Biochemist: The target is an SGNH domain-containing protein from Caenorhabditis tropicalis: MKNSMDGSKLQAQRQNLISQIDELVEERNSHLSRIDEFSEAKVFDLHWFSLNGALKFVRKIQKAMENSSKRFSQRQEVTLITGWNNRIPWNTSIKTTLLDIYGDAIRVAENNPGRLIWSFEKKWTYADHLF

The starting antibody Fv, numbered sequentially along each chain, is: VH: EVKLEESGGGLVQPGGSMKLSCAASGFTRNLRKRDWVRQSPEKGLEWVAEINKKDGGIAIHYAESVKGRFTVSRDDSKSSVYLQMNSLRAEDTGIYYCSGYYRAYWGQGTLVTVSA VL: QVVLTQSPGIMSASPGEKVTITCSASSSSNLMYWFQQKPGTSPKLWIYSISFLASGVPARFRGSGSGTSYSLTISRMEAEDAATYYCQQKYNDTRTFGGGTKLEIK

This is the structural model for those sequences.
Amino acid sequence: MKNSMDGSKLQAQRQNLISQIDELVEERNSHLSRIDEFSEAKVFDLHWFSLNGALKFVRKIQKAMENSSKRFSQRQEVTLITGWNNRIPWNTSIKTTLLDIYGDAIRVAENNPGRLIWSFEKKWTYADHLF
Amino acid sequence: EVKLEESGGGLVQPGGSMKLSCAASGFTRNLRKRDWVRQSPEKGLEWVAEINKKDGGIAIHYAESVKGRFTVSRDDSKSSVYLQMNSLRAEDTGIYYCSGYYRAYWGQGTLVTVSA
Amino acid sequence: QVVLTQSPGIMSASPGEKVTITCSASSSSNLMYWFQQKPGTSPKLWIYSISFLASGVPARFRGSGSGTSYSLTISRMEAEDAATYYCQQKYNDTRTFGGGTKLEIK
Repeated sequence: MKNSMDGSKLQAQRQNLISQIDELVEERNSHLSRIDEFSEAKVFDLHWFSLNGALKFVRKIQKAMENSSKRFSQRQEVTLITGWNNRIPWNTSIKTTLLDIYGDAIRVAENNPGRLIWSFEKKWTYADHLF
Repeated sequence: EVKLEESGGGLVQPGGSMKLSCAASGFTRNLRKRDWVRQSPEKGLEWVAEINKKDGGIAIHYAESVKGRFTVSRDDSKSSVYLQMNSLRAEDTGIYYCSGYYRAYWGQGTLVTVSA
Repeated sequence: QVVLTQSPGIMSASPGEKVTITCSASSSSNLMYWFQQKPGTSPKLWIYSISFLASGVPARFRGSGSGTSYSLTISRMEAEDAATYYCQQKYNDTRTFGGGTKLEIK
């Protein structure tokens, strides 16, 4: 009832809730595109992930695309929906962070600042192990 | 194999000028973003400048300590970036690194010594 | 103007010992990085976005922190971990390195 929880207990509770939300966001994304489907364009919505949840999910996408890269006949693209609204702190960090980390392979979509385009090449070898 | 290679360092007097080059080779795509980072015993690592090719143009940012004295440029036909350094001071002495692919690849560095 | 303060400046650790290096920042940003550098070599990206290990970094390394306080931890020191470690923060359009922590074996 009163503020009987200390700061470290409250922080642990917050982290548990964030993790639960990230799991739900990942489940929602499994209905948008399949990470393991090699023959279709992929769209993922990162909008509701925490920053850490989004980065973990992006690494999962990267590993899946690297594992299939020898089967590409041509460049493959993945669309990441991040939004562009700076009023949601944990959401606004995703776009900036991905562009700072992956900006040689990830670009902003030409006509939609809330979307990122992630390009994968056939025989992606040296840079494929960046993260 | 991928490689970033700096060149152009050497000895220069205070107030002098020097131009550094950083050539990229072995990458399957042009590097859009490259940084210059320098290192000295007194200050350790110090970020100097960033050049980023975006849709519609090139964005360049400088550390406050070099703004107005240093200019970054790029020549994509040579897969190279350059650092023009003017009005050099003793505190600019150090090893100058070029880094790319978001700081995952670094060159070997080129030594710049500013001394009378 | 961002200032990063690393602590300690230099330290020694025996094999198997837990090591903690800290980085205090004057501003809050999730764009926090750690670099490892050995003598005579270029820096290597070690940790990105506070807690994510770069490729090839051993699992004994951990990054943590929030707000203005960040740390790099080695659960069990190994001889090859002897190096200088730098934190870096990007805030707005600029990047700032910490002063470095030299970690020595024994």

Structural biologist: Every structure and binding outcome here comes from computation, not experiment.

Biochemist: Round one is light-chain Y33K. What happens?

Structural biologist: Tyr33, in CDR-L1, hydrogen-bonds to target Asp100 and rests against Ile101. Predicted binding is sharply reduced, and no reliable pose emerges. Lysine complements the aspartate's charge, but apparently cannot replace the ring and its well-placed hydroxyl. The starting design remains the baseline.

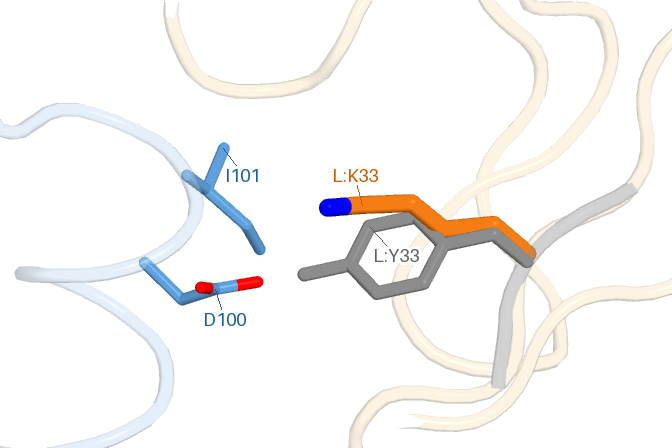
Light-chain Y33K overlaid on the baseline pose, with the old side chain gray, the new one orange, and target Asp100 and Ile101 blue. Dashes in these pictures mark polar contacts in a single prediction; some don't hold up in repeat predictions, and the text doesn't count them.

Biochemist: What about heavy-chain R29D?

Structural biologist: This CDR-H1 arginine hydrogen-bonds to the backbone of target Asp104 and contacts Ala105. The calculation strongly disfavors the swap. The variant cannot be placed confidently, but its new negative charge may be repelled by target Asp104 and Glu121.

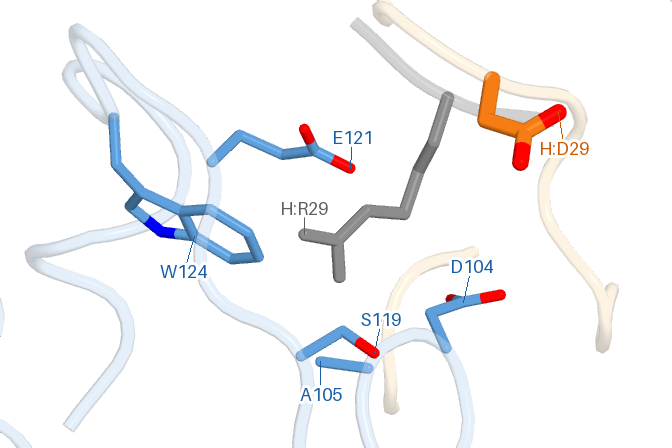
Heavy-chain R29D overlaid on the baseline pose, near target Asp104, Ala105 and Glu121.

Biochemist: And light-chain Y33T?

Structural biologist: This again replaces the tyrosine touching target Asp100 and Ile101. Computed binding goes down steeply, with no dependable pose. Threonine has a hydroxyl, but is probably too short to deliver it to the aspartate.

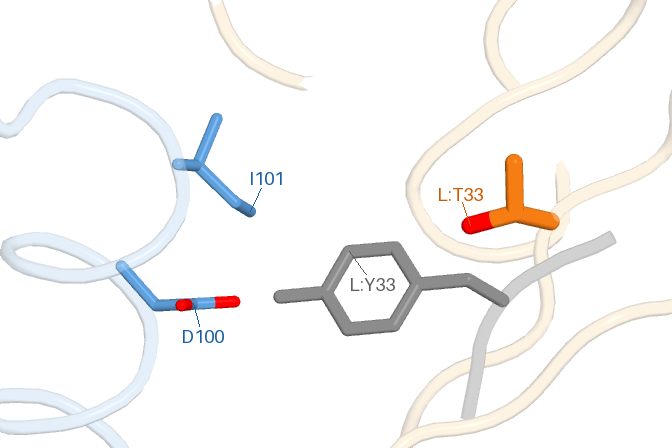
Light-chain Y33T beside target Asp100 and Ile101.

Biochemist: How does light-chain R95Y fare?

Structural biologist: Arg95, in CDR-L3, forms a salt bridge with target Asp100. Tyrosine is predicted to diminish binding greatly. Its placement is uncertain, but a neutral ring cannot keep that charge pair, which likely matters.

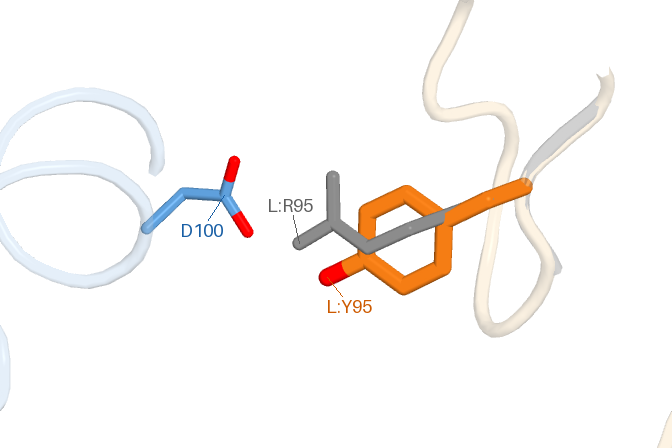
Light-chain R95Y overlaid on the baseline pose, with target Asp100.

Biochemist: What does heavy-chain K33N do?

Structural biologist: Lys33, in CDR-H1, also pairs with target Asp100. Predicted binding is severely reduced, leaving no trustworthy pose. Asparagine presumably lacks the reach or charge that suits this acidic patch.

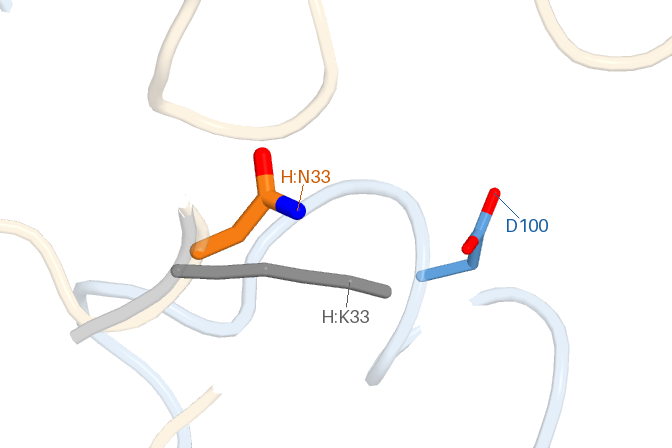
Heavy-chain K33N overlaid on the baseline pose, with target Asp100.

Biochemist: What about heavy-chain R29Q?

Structural biologist: It replaces the arginine contacting target Asp104 and Ala105, and predicted binding is essentially unchanged. Glutamine only grazes target Arg75, Ser119 and Glu121, while light-chain Tyr48 gains a hydrogen bond to target Arg59. That suggests aspartate's problem is its negative charge, more than the missing arginine. The baseline keeps Arg29.

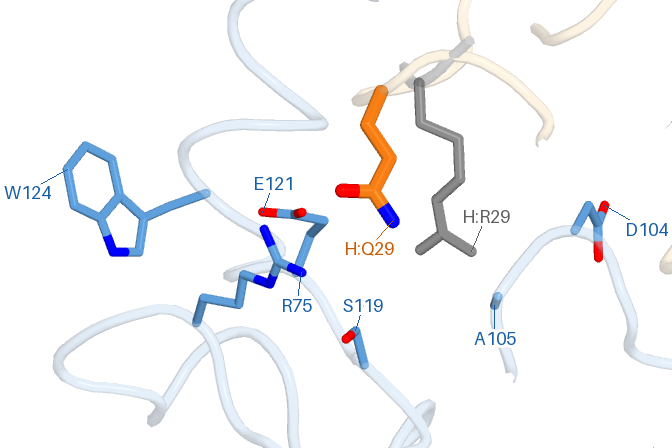
Heavy-chain R29Q among target Arg75, Asp104, Ala105, Ser119 and Glu121.

Biochemist: And heavy-chain Y101N?

Structural biologist: Tyr101, in CDR-H3, lies against target Asp104 and hydrogen-bonds to it through its own backbone. The swap is heavily disfavored by the calculation, and the pose is unresolved. Asparagine could still offer that backbone bond, so the ring probably supplies packing or supports the loop.

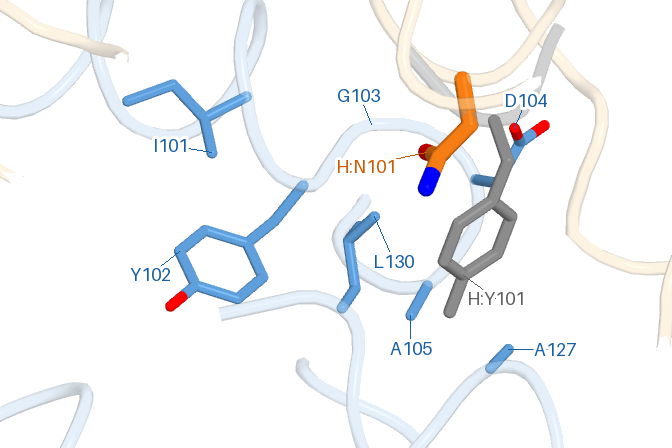
Heavy-chain Y101N overlaid on the baseline pose, near target Asp104, Ala127 and Leu130.

Biochemist: What comes of heavy-chain K54Q?

Structural biologist: Lys54, in CDR-H2, has no consistent target contact. Predicted binding is improved, making this the new baseline. Glutamine brushes target Arg107 and Val108, and neighboring heavy-chain Asp55 gains a salt bridge to that arginine. Removing a positive charge plausibly eases the loop's approach.

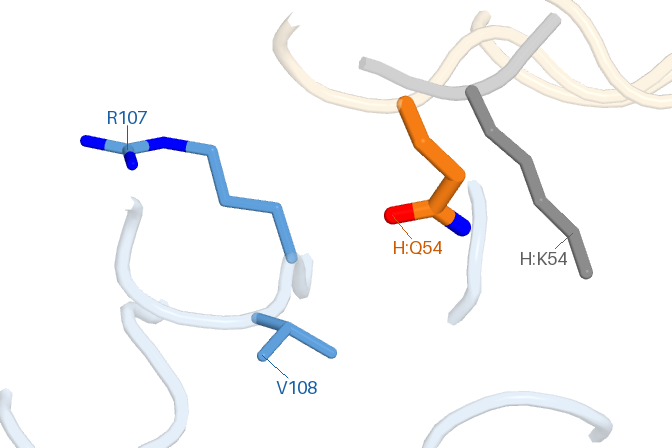
Heavy-chain K54Q beside target Arg107 and Val108.

Biochemist: How about heavy-chain R32K?

Structural biologist: Arg32, in CDR-H1, makes a backbone hydrogen bond to target Asp104 and leans on both Asp104 and Arg107, despite the latter's like charge. Computed binding goes down. Lysine keeps the Asp104 contacts, but the packing on Arg107 and heavy-chain Asp55's salt bridge disappear. Those losses seem to outweigh new contacts elsewhere with target Phe131.

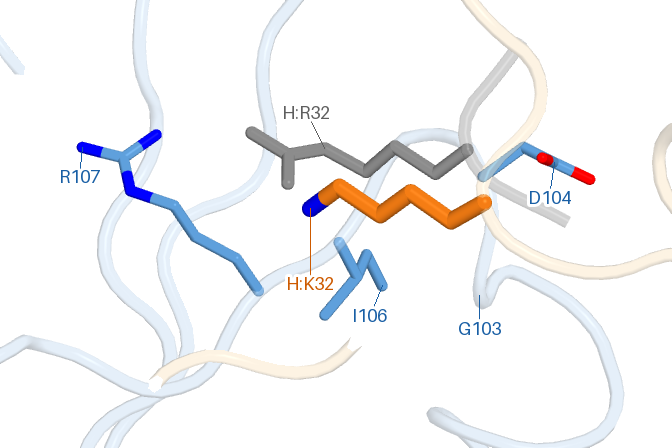
Heavy-chain R32K with target Asp104 and Arg107.

Biochemist: What happens with light-chain Y33W?

Structural biologist: The tyrosine against target Asp100 and Ile101 becomes a larger aromatic. Predicted binding is greatly reduced, without a credible pose. Together with lysine and threonine, this suggests the site needs tyrosine's particular combination of ring size and hydroxyl position.

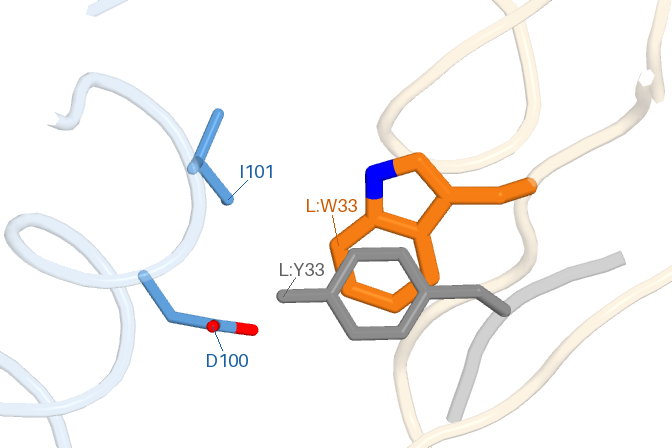
Light-chain Y33W beside target Asp100 and Ile101.

Biochemist: And light-chain S29W?

Structural biologist: Ser29, in CDR-L1, only skims target Asn91. The calculation strongly disfavors tryptophan, which finds no stable partner. Light-chain Asn30 and Leu31 lose their packing against target Leu51 and Asp100, respectively, although light-chain Lys90 gains some on Asp100. The bulk may displace the loop.

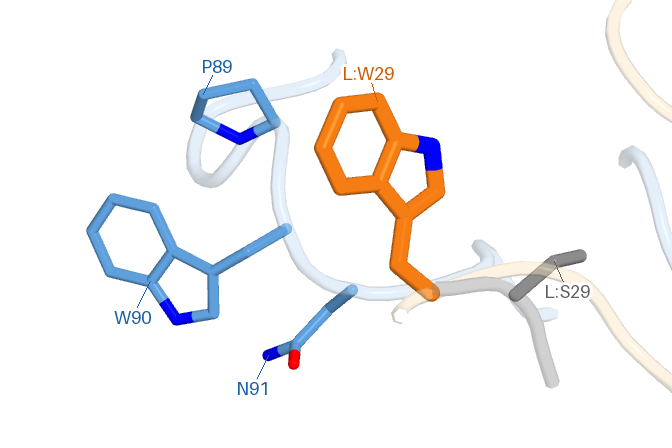
Light-chain S29W near target Pro89, Trp90 and Asn91.

Biochemist: What does light-chain A54V do?

Structural biologist: Ala54, in CDR-L2, makes no lasting contact with the target. The swap is predicted to boost binding and joins heavy-chain K54Q in the baseline. Valine reaches target Leu130, and this added hydrophobic packing is a likely reason. Meanwhile, heavy-chain Arg29 gains a salt bridge to target Asp128 and a hydrogen bond to Ser119's backbone. Heavy-chain Lys33 trades its salt bridge with target Asp100 for contact with Gly103.

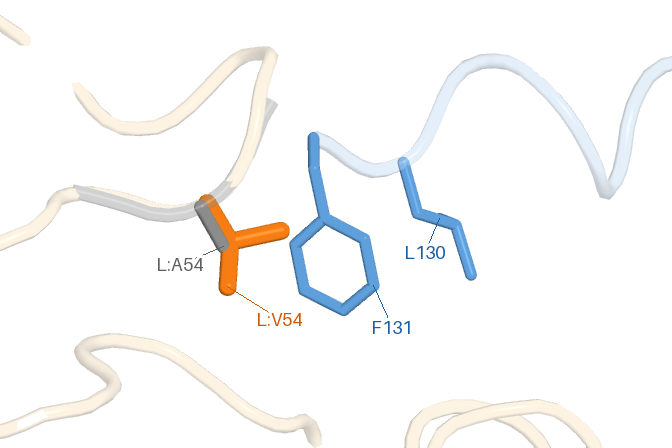
Light-chain A54V with target Leu130 and Phe131.

Biochemist: How does the round with heavy-chain Y102G go?

Structural biologist: This CDR-H3 tyrosine contacts the target's Tyr102, Asp104, Ala105 and Phe131, with a backbone hydrogen bond to Asp104. Computed binding holds about level, so the baseline stays. Glycine makes only glancing contacts, but gains elsewhere may compensate. Heavy-chain Leu31 meets target Asp104, heavy-chain Lys33 recovers its salt bridge, and heavy-chain Tyr105 hydrogen-bonds to target Ala127's backbone.

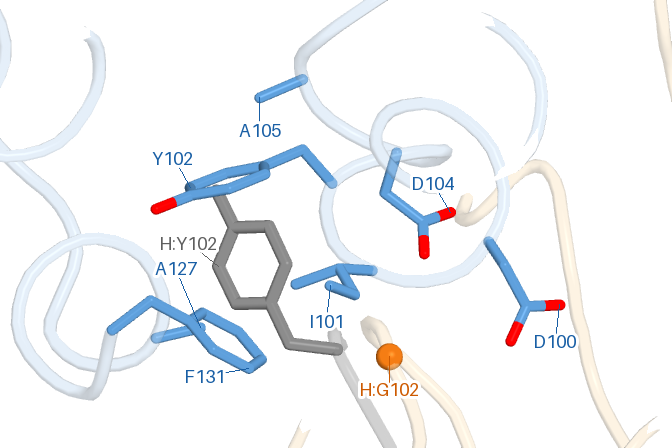
Heavy-chain Y102G among target Tyr102, Asp104, Ala105 and Phe131.

Biochemist: And heavy-chain L31I?

Structural biologist: Leu31, in CDR-H1, lightly touches target Asp104. Predicted binding is about the same, and the swap is not kept. Isoleucine is just as peripheral, which may explain the tie, although heavy-chain Lys33 and Tyr105 gain the same bonds as in the previous round.

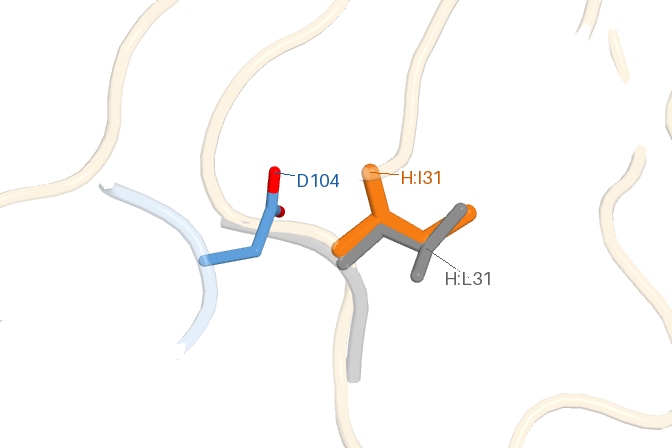
Heavy-chain L31I beside target Asp104.

Biochemist: What about light-chain F52V?

Structural biologist: Phe52, in CDR-L2, covers target Asn52, Leu55, Lys56 and Arg59 along a helix. Computed binding goes down sharply. Valine retains only Arg59, probably being too small to span that surface. Contacts shift elsewhere too: heavy-chain Thr28 and Arg29 lose interactions, and heavy-chain Glu50 approaches the like-charged target Asp100, though heavy-chain Lys33 regains its salt bridge.

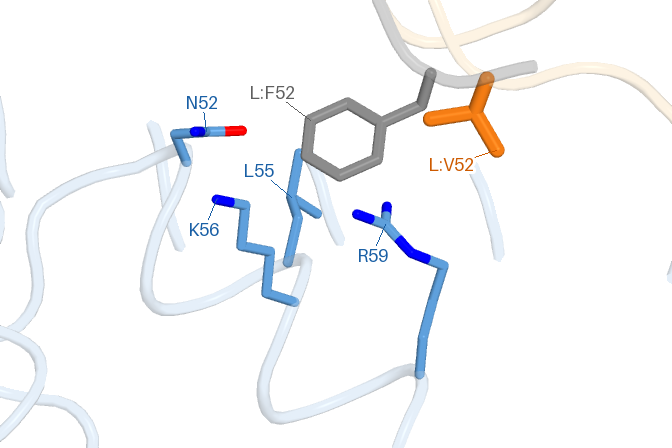
Light-chain F52V with target Asn52, Leu55, Lys56 and Arg59.

Biochemist: How does heavy-chain N52T fare?

Structural biologist: Asn52, in CDR-H2, has no regular partner on the target. Predicted binding is effectively unchanged, and the baseline stands. Threonine finds no partner either, which likely explains the result, although light-chain Ser28 gains a backbone hydrogen bond to target Asn91.

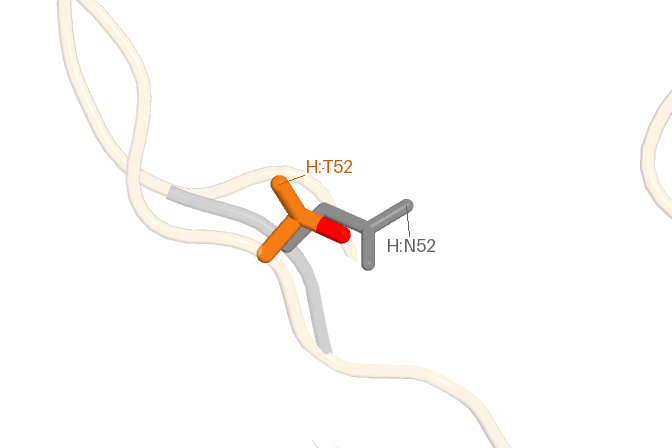
Heavy-chain N52T, with no target residue close enough to draw.

Biochemist: Which design is best overall?

Structural biologist: The one carrying heavy-chain K54Q and light-chain A54V. Its predicted binding is greatly improved over the start, with moderate confidence in the modelled interface. Its sequence is: VH: EVKLEESGGGLVQPGGSMKLSCAASGFTRNLRKRDWVRQSPEKGLEWVAEINKQDGGIAIHYAESVKGRFTVSRDDSKSSVYLQMNSLRAEDTGIYYCSGYYRAYWGQGTLVTVSA VL: QVVLTQSPGIMSASPGEKVTITCSASSSSNLMYWFQQKPGTSPKLWIYSISFLVSGVPARFRGSGSGTSYSLTISRMEAEDAATYYCQQKYNDTRTFGGGTKLEIK

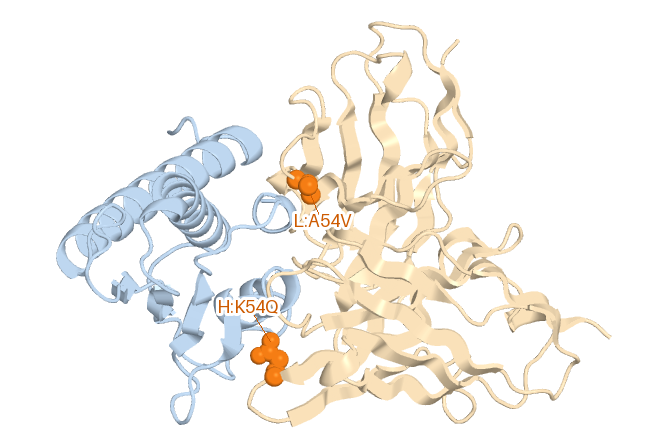
The final complex, with the target pale blue, the binder pale orange, and the heavy-chain K54Q and light-chain A54V side chains as orange spheres.

Biochemist: So what does this target want from a binder?

Structural biologist: The predictions favor surrounding target Asp100 with positive charges and hydrogen-bond donors: light-chain Tyr33, Lys90 and Arg95, plus heavy-chain Arg103. Heavy-chain Lys33 is preferred over asparagine, although its salt bridge comes and goes. Target Asp104 takes backbone hydrogen bonds from CDR-H1 and CDR-H3, where heavy-chain Arg32 and Tyr101 are worth keeping.

Around that center, they favor an aromatic ring at light-chain 52 against the target helix, a modest hydrophobic side chain at light-chain 54 against target Leu130, and neutral glutamine over lysine at heavy-chain 54 near target Arg107. Heavy-chain positions 31, 52 and 102 tolerate the swaps tried, without gain.

They disfavor an acid at heavy-chain 29, bulk at light-chain 29, shrinking light-chain Phe52, and trading light-chain Tyr33 for a residue that offers only a charge, a hydroxyl or a ring.